Student: What part of Pseudomonas thioredoxin does this minibinder cover?

Tutor: A patch centered on a loop tryptophan, with a leucine and proline at the start of a helix on one side, and further loops and charged side chains around it.

Student: Here are the sequences.

Target: MVPYKELFATGQRFDGFVKTGLPAERTAMQHFADRIRRPGELSTATQQRLTAIQGTYHLLIAGEIWCPDCQINVAAFDYLCEVQPAIDLAIVSRGRAQNTLQAELGLEKIAIPLVLVLDEHFRLIGQFVERPQGVVTDGGEQALREYKMGNHMQDSIMEVLAMIEMFEKQAV

Starting binder: NEEEEEEFEFFMSFMSEEDFARLIHNVFDALERALDNGDKELEKLVLKRLRKIMRFVKDHPRQREIFEEILREHLRRRR

Folding the sequences together gives this model.
Amino acid sequence: MVPYKELFATGQRFDGFVKTGLPAERTAMQHFADRIRRPGELSTATQQRLTAIQGTYHLLIAGEIWCPDCQINVAAFDYLCEVQPAIDLAIVSRGRAQNTLQAELGLEKIAIPLVLVLDEHFRLIGQFVERPQGVVTDGGEQALREYKMGNHMQDSIMEVLAMIEMFEKQAV
Amino acid sequence: NEEEEEEFEFFMSFMSEEDFARLIHNVFDALERALDNGDKELEKLVLKRLRKIMRFVKDHPRQREIFEEILREHLRRRR
Repeated sequence: MVPYKELFATGQRFDGFVKTGLPAERTAMQHFADRIRRPGELSTATQQRLTAIQGTYHLLIAGEIWCPDCQINVAAFDYLCEVQPAIDLAIVSRGRAQNTLQAELGLEKIAIPLVLVLDEHFRLIGQFVERPQGVVTDGGEQALREYKMGNHMQDSIMEVLAMIEMFEKQAV
Repeated sequence: NEEEEEEFEFFMSFMSEEDFARLIHNVFDALERALDNGDKELEKLVLKRLRKIMRFVKDHPRQREIFEEILREHLRRRR
């Protein structure tokens, strides 16, 4: 049995994670946190879908404050948890996450952020890796530039949301 | 520790050159701020981060070139 619950319990909450950063890193985190909270950035439809979630979930995040992708996506997922408090998060060091996940996922190396979406019993129901799929699939310089500016933060939220919705649909 | 150091090098190796350069600028900007303000806590954090970076670039020639170019840029600004 993989000890996701124990690993989650060792993690930092959002505010603690941000405080580990250099000044520019803390500023970047605040910028993205503010950006995703701007009116209209998270569509009304997405907010309604988040509100409709019925279960309890945990986001176990392997991440580092100095990683630009983590700055963007941890900020996005913090807002996700604010909109739907039945979902919480914890950020763990990649060293501890790597050791725990090596046997379970067969990963020799992982890209960060690695977000494990866990149900109320800390069973893995999905994962988000590094960047939203639309940005990865496009592969172009403009798509990457838009992503780095924070223009795809809702896409990251929607990927996690879709995993949870799929899980709840199967429970019917 | 050795496990933490290996993990740091692993993640750095996946970073684009642009992202690496930004990380190096952030470190030197933070060092300048710590020295200017007498902020010993920030200085400690910066030096810990810098030590890990310097170990990484030792064996990564391209990233070493980026590191050295940015270091020279910051030294010029300091004057």

How do they meet?

Tutor: The binder's first helix sets F8, F11 and M12 against target W66 and reaches target R94 and K109. Its second and third helices cover target L22, P23 and A24. Binder D19 and R49 form salt bridges with target K148 and E25, respectively. All structures and outcomes here are computed, so they are a model's predictions of binding rather than measurements.

Student: Each round alters the best design so far, initially this one. What does L42→I do?

Tutor: It is predicted to be deleterious. Binder L42, in the third helix, rests against target P23, but with isoleucine the model cannot place the binder reliably. Branching nearer the backbone may fit this spot poorly.

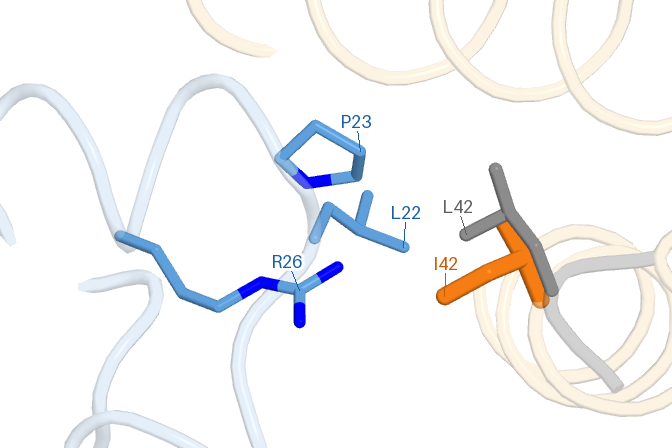
Binder L42→I near target L22, P23 and R26, with the old side chain gray, the new one orange and target residues blue. Each close-up shows one of several predicted models, with close polar atoms joined by dashes; some don't hold up in repeat predictions, and the text doesn't count them.

Student: What about D19→E, D29→S and R77→K together?

Tutor: That variant is a poorer predicted binder. In the starting design, binder D19 touches target P68 and pairs with K148, while the other two positions make no lasting contact. The variant has no dependable pose, so contacts cannot tell us which substitution matters.

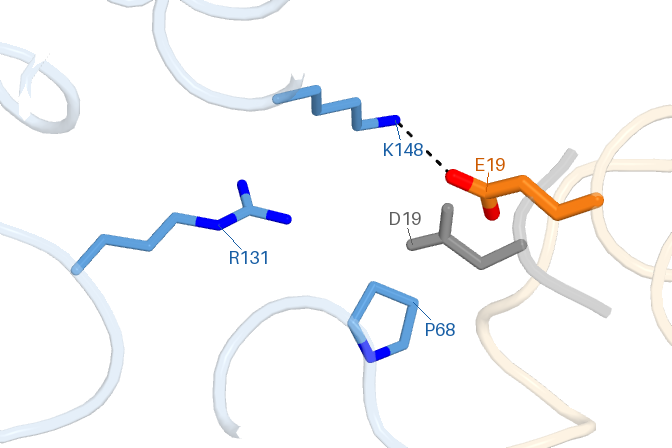
Binder D19→E near target P68, R131 and K148.

Student: And E7→D, N26→T and R33→E?

Tutor: The set is predicted to be neutral. Binder E7 lies against target R94 and G95, whereas the shorter D7 forms a salt bridge with R94. Binder T26 adds target L22 to its A24 contact, and E33 stays on target P23. The pose shifts, though, and binder F11 trades target I112 for P68 while binder M12 leaves target W66. Gains and losses may cancel. The starting design stays.

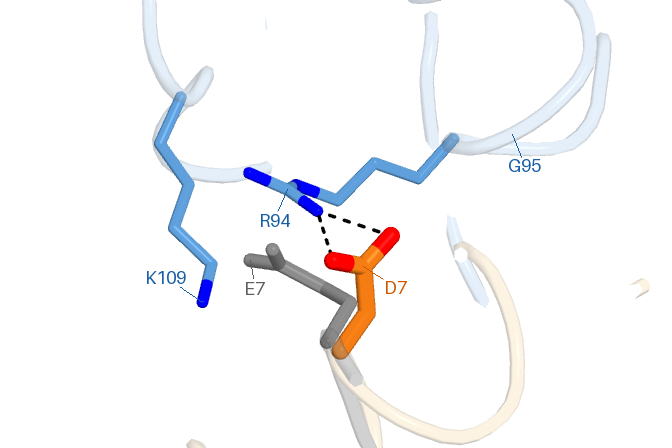
Binder E7→D near target R94, G95 and K109, with the old binder laid onto the new pose.

Student: What happens with A30→L?

Tutor: The design becomes far less likely to bind, by the model. Binder A30, in the second helix, sits against target L22, and the leucine variant yields no trustworthy pose. There is probably too little room for the larger side chain.

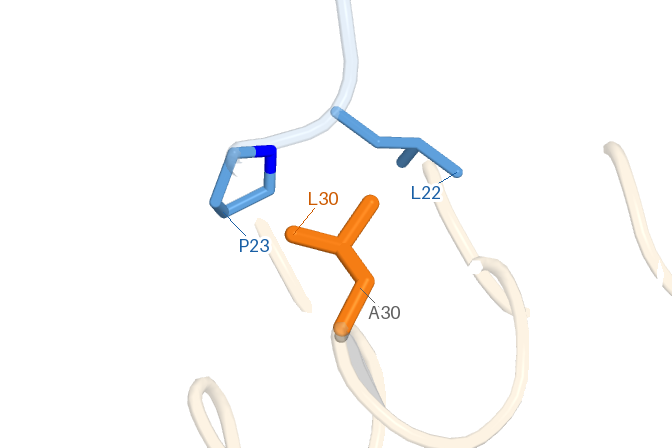
Binder A30→L near target L22 and P23, with the variant laid onto the earlier design's pose.

Student: Next come E4→P, L42→D and V46→A.

Tutor: Predicted binding is essentially unchanged, so none is kept. Binder position 42 exchanges its contact with target P23 for a salt bridge to target R26, which may compensate. Binder P4 only grazes target N99, and position 46 only grazes target L22, before and after. Elsewhere, binder L45 gains target G21 and binder M12 loses target W66.

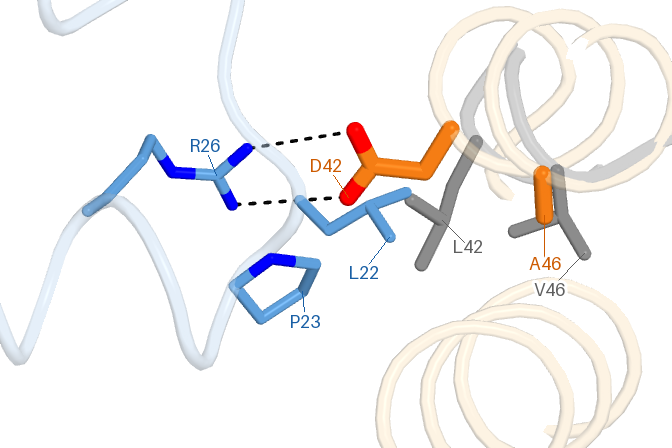
Binder L42→D and V46→A near target L22, P23 and R26.

Student: How about E7→D, L23→Q, V27→A and V46→A?

Tutor: This is a much better predicted binder, and it becomes the best design so far. Binder D7 forms salt bridges with target R94 and K109 and a hydrogen bond to the backbone of G95. Where binder L23 simply leans on target W66, Q23 hydrogen bonds to its backbone. Both new alanines, like the valines they replace, only brush target L22, and binder A30 now also meets target P23.

Smaller side chains may let the second helix settle closer, with the polar contacts anchoring it and the first helix. Still, no single substitution can take the credit, and D7 and A46 each appear in an earlier neutral set.

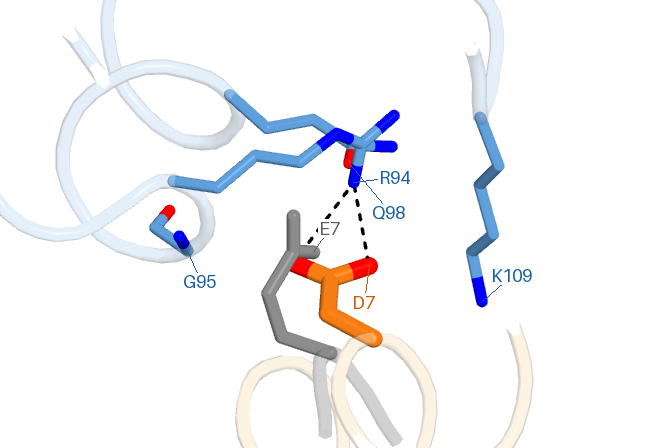
Binder E7→D near target R94, G95, Q98 and K109.

Student: On that design, what does A30→G do?

Tutor: It is predicted to be beneficial and is carried forward. Binder A30 presses on target L22 and P23, whereas glycine only skims P23, and binder M12 slips off target W66. Lost contacts do not explain a gain, and glycine usually destabilizes a helix. Taken with the leucine result, though, it suggests that the target comes so close here that even a methyl group crowds it.

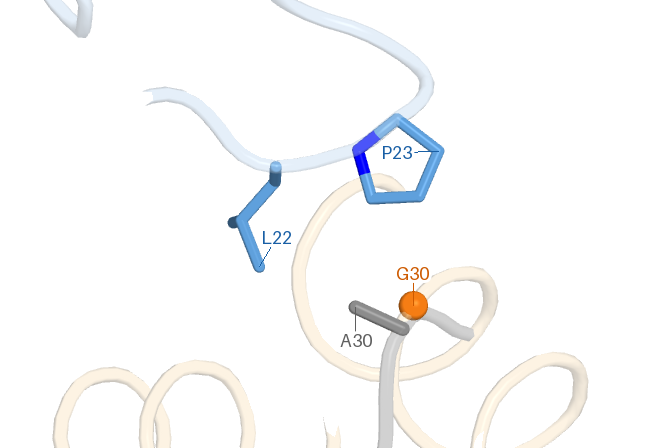
Binder A30→G near target L22 and P23.

Student: Now F11→Y, F14→R and D19→E?

Tutor: Together they make binding more likely, by the model, giving a new best design so far. Binder F11 lies against target W66, R94 and I112. Tyrosine keeps W66 and I112, trades R94 for C67 and A111, and hydrogen bonds to target E130 and the I112 backbone, which suits a site that is both greasy and polar.

Binder R14 forms a salt bridge with target E130, where F14 has no stable contact in the preceding design. Binder E19 keeps the bridge to target K148 and also lies along it. Binder M12 regains target W66, while M15 loses it and binder D7 loses its bond to target G95. The credit belongs to the set, and evidently E19 is acceptable in this setting.

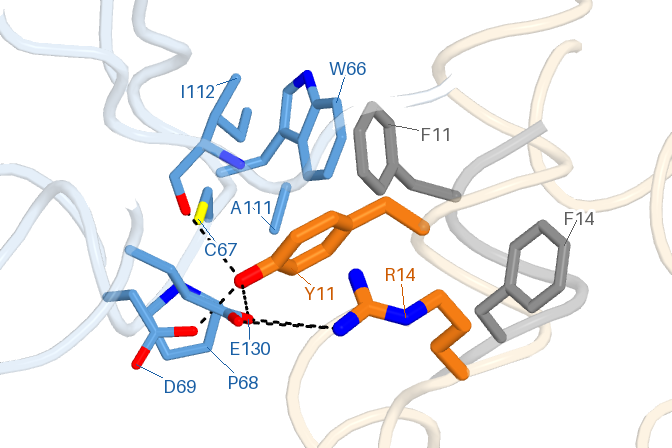
Binder F11→Y and F14→R near target W66, C67, I112 and E130.

Student: What about R33→E alone?

Tutor: The predicted effect is neutral, and R33 stays. Either side chain rests on target P23, so the contact probably depends on the carbon portion and not on the charge.

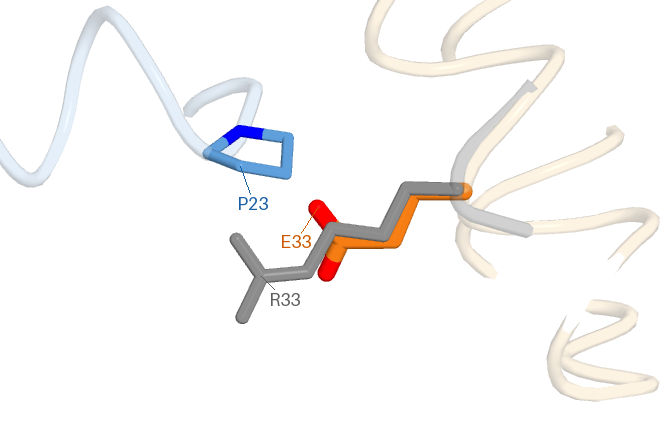
Binder R33→E beside target P23.

Student: And F10→H?

Tutor: It is neither a better nor a poorer predicted binder, so F10 remains. Histidine lies against target K109 as phenylalanine does, suggesting that either ring serves. Binder Y11 loses its hydrogen bond to the target I112 backbone, at no evident cost.

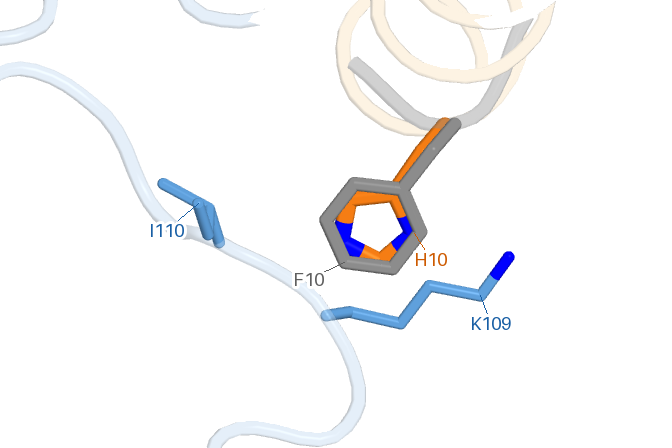
Binder F10→H near target K109 and I110.

Student: What does N26→T do by itself?

Tutor: The model finds binding about as likely as before. Binder N26 touches target A24, and threonine reaches L22 and E25 too. The broader contact brings no predicted advantage and is not kept.

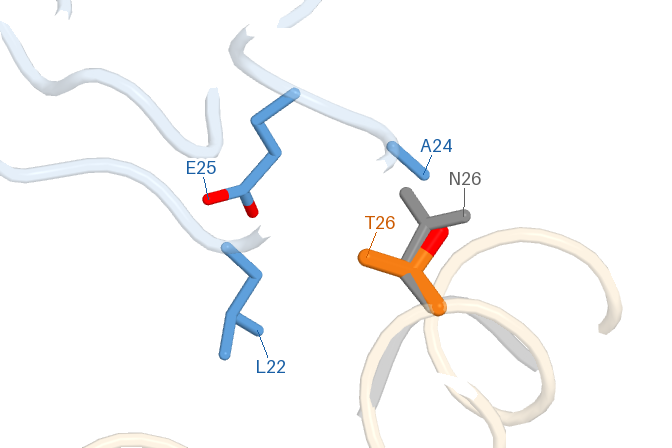
Binder N26→T near target L22, A24 and E25.

Student: And E19→M?

Tutor: That is predicted to be strongly deleterious. Methionine rests on target P68 but cannot replace the glutamate's salt bridge to target K148. Binder R14 also loses its bridge to target E130, although binder D7 recovers its bond to target G95. The acid at 19 probably helps hold this whole edge of the interface in place.

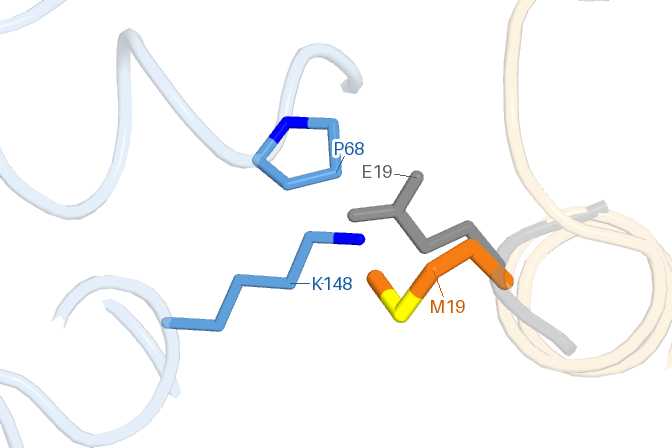
Binder E19→M near target P68 and K148.

Student: Suppose we combine N26→T, R33→E and K48→T.

Tutor: The combination is predicted to be neutral and is left behind. Binder T26 again spreads from target A24 to L22 and E25, and E33 stays on target P23. Binder position 48, in the third helix, has no consistent target contact with either side chain.

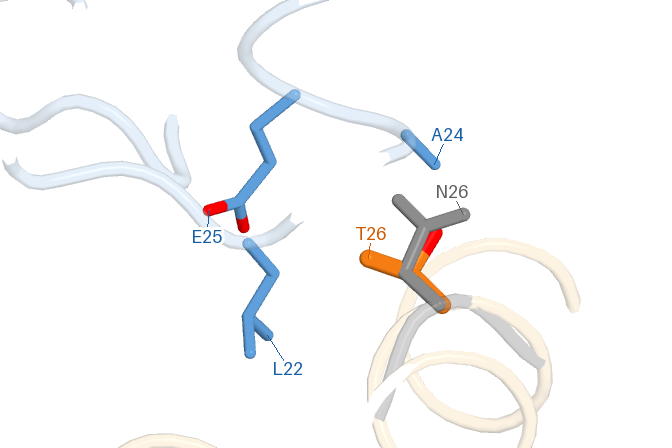
Binder N26→T near target L22, A24 and E25.

Student: What of E19→Y, Q23→F and N26→T?

Tutor: The result is a far poorer predicted binder. Binder Y19 touches and hydrogen bonds to target K148, but the salt bridge is gone. Binder F23 lies against target W66 without glutamine's backbone hydrogen bond. Binder M12 also loses target W66, and binder R14 loses target E130. T26 makes the same contacts as when it is neutral alone, so suspicion falls on the two aromatics, though this round cannot separate them.

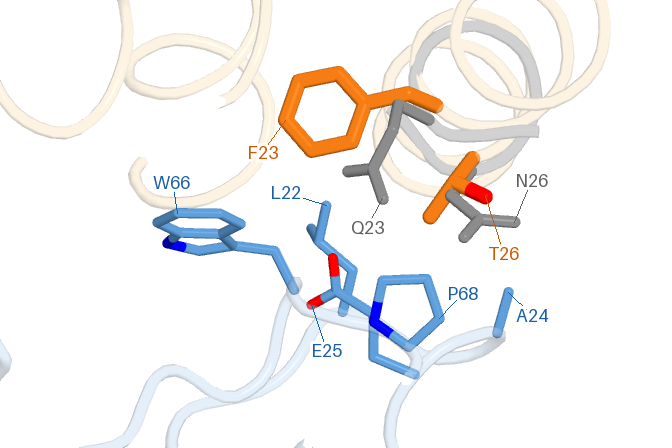
Binder N26→T and Q23→F near target L22, A24, E25 and W66.

Student: And F10→D, A27→N and R33→H?

Tutor: By the model, this design is much less likely to bind. Binder D10 stays against target K109 and adds a salt bridge, N27 still only brushes target L22, and H33 remains on target P23. Binder E3 and L42 gain contacts with target N99 and L22, respectively. However, binder Y11 loses both its packing and its hydrogen bond with target I112, binder M12 leaves target W66, and binder D7 comes near the like-charged target E64. The first helix may be seated less well, but no one substitution can be blamed.

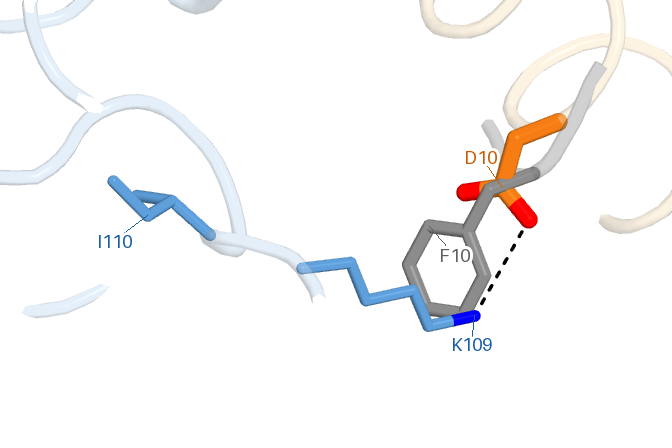
Binder F10→D near target K109 and I110.

Student: Which design comes out best overall?

Tutor: The one carrying E7→D, F11→Y, F14→R, D19→E, L23→Q, V27→A, A30→G and V46→A. It is a far better predicted binder than the start, and the model is confident in its interface.

Final binder: NEEEEEDFEFYMSRMSEEEFARQIHNAFDGLERALDNGDKELEKLALKRLRKIMRFVKDHPRQREIFEEILREHLRRRR

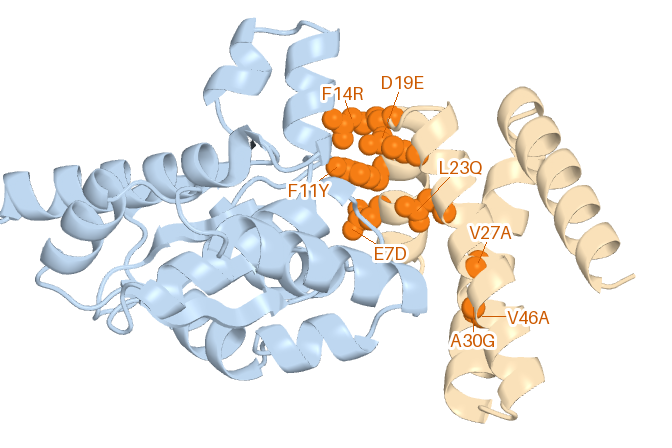
The whole final complex, with the target pale blue, the binder pale orange and side chains that differ from the start as orange spheres.

Student: So what does this target want from a binder?

Tutor: The predictions favor a hydrophobic center, with binder F8, Y11 and M12 around target W66, and L42 and L45 over target P23 and L22. They also favor hydrogen bonds from binder Y11 and Q23 to the target's loop backbone. Around these sit complementary charges: binder D7 with target R94, binder R14 with target E130, binder E19 with target K148, and binder R49 with target E25. Several of these features arrive in groups or are never varied, so their individual worth is uncertain.

The clearest single preferences are an acid at binder position 19 and minimal bulk at 30. Binder position 26 accepts threonine, 33 accepts either charge, and 10 accepts either ring tried. The predictions argue against bulk at 30, an uncharged side chain at 19, isoleucine at 42, and combinations that pull binder Y11 away from target I112, even when they add a salt bridge.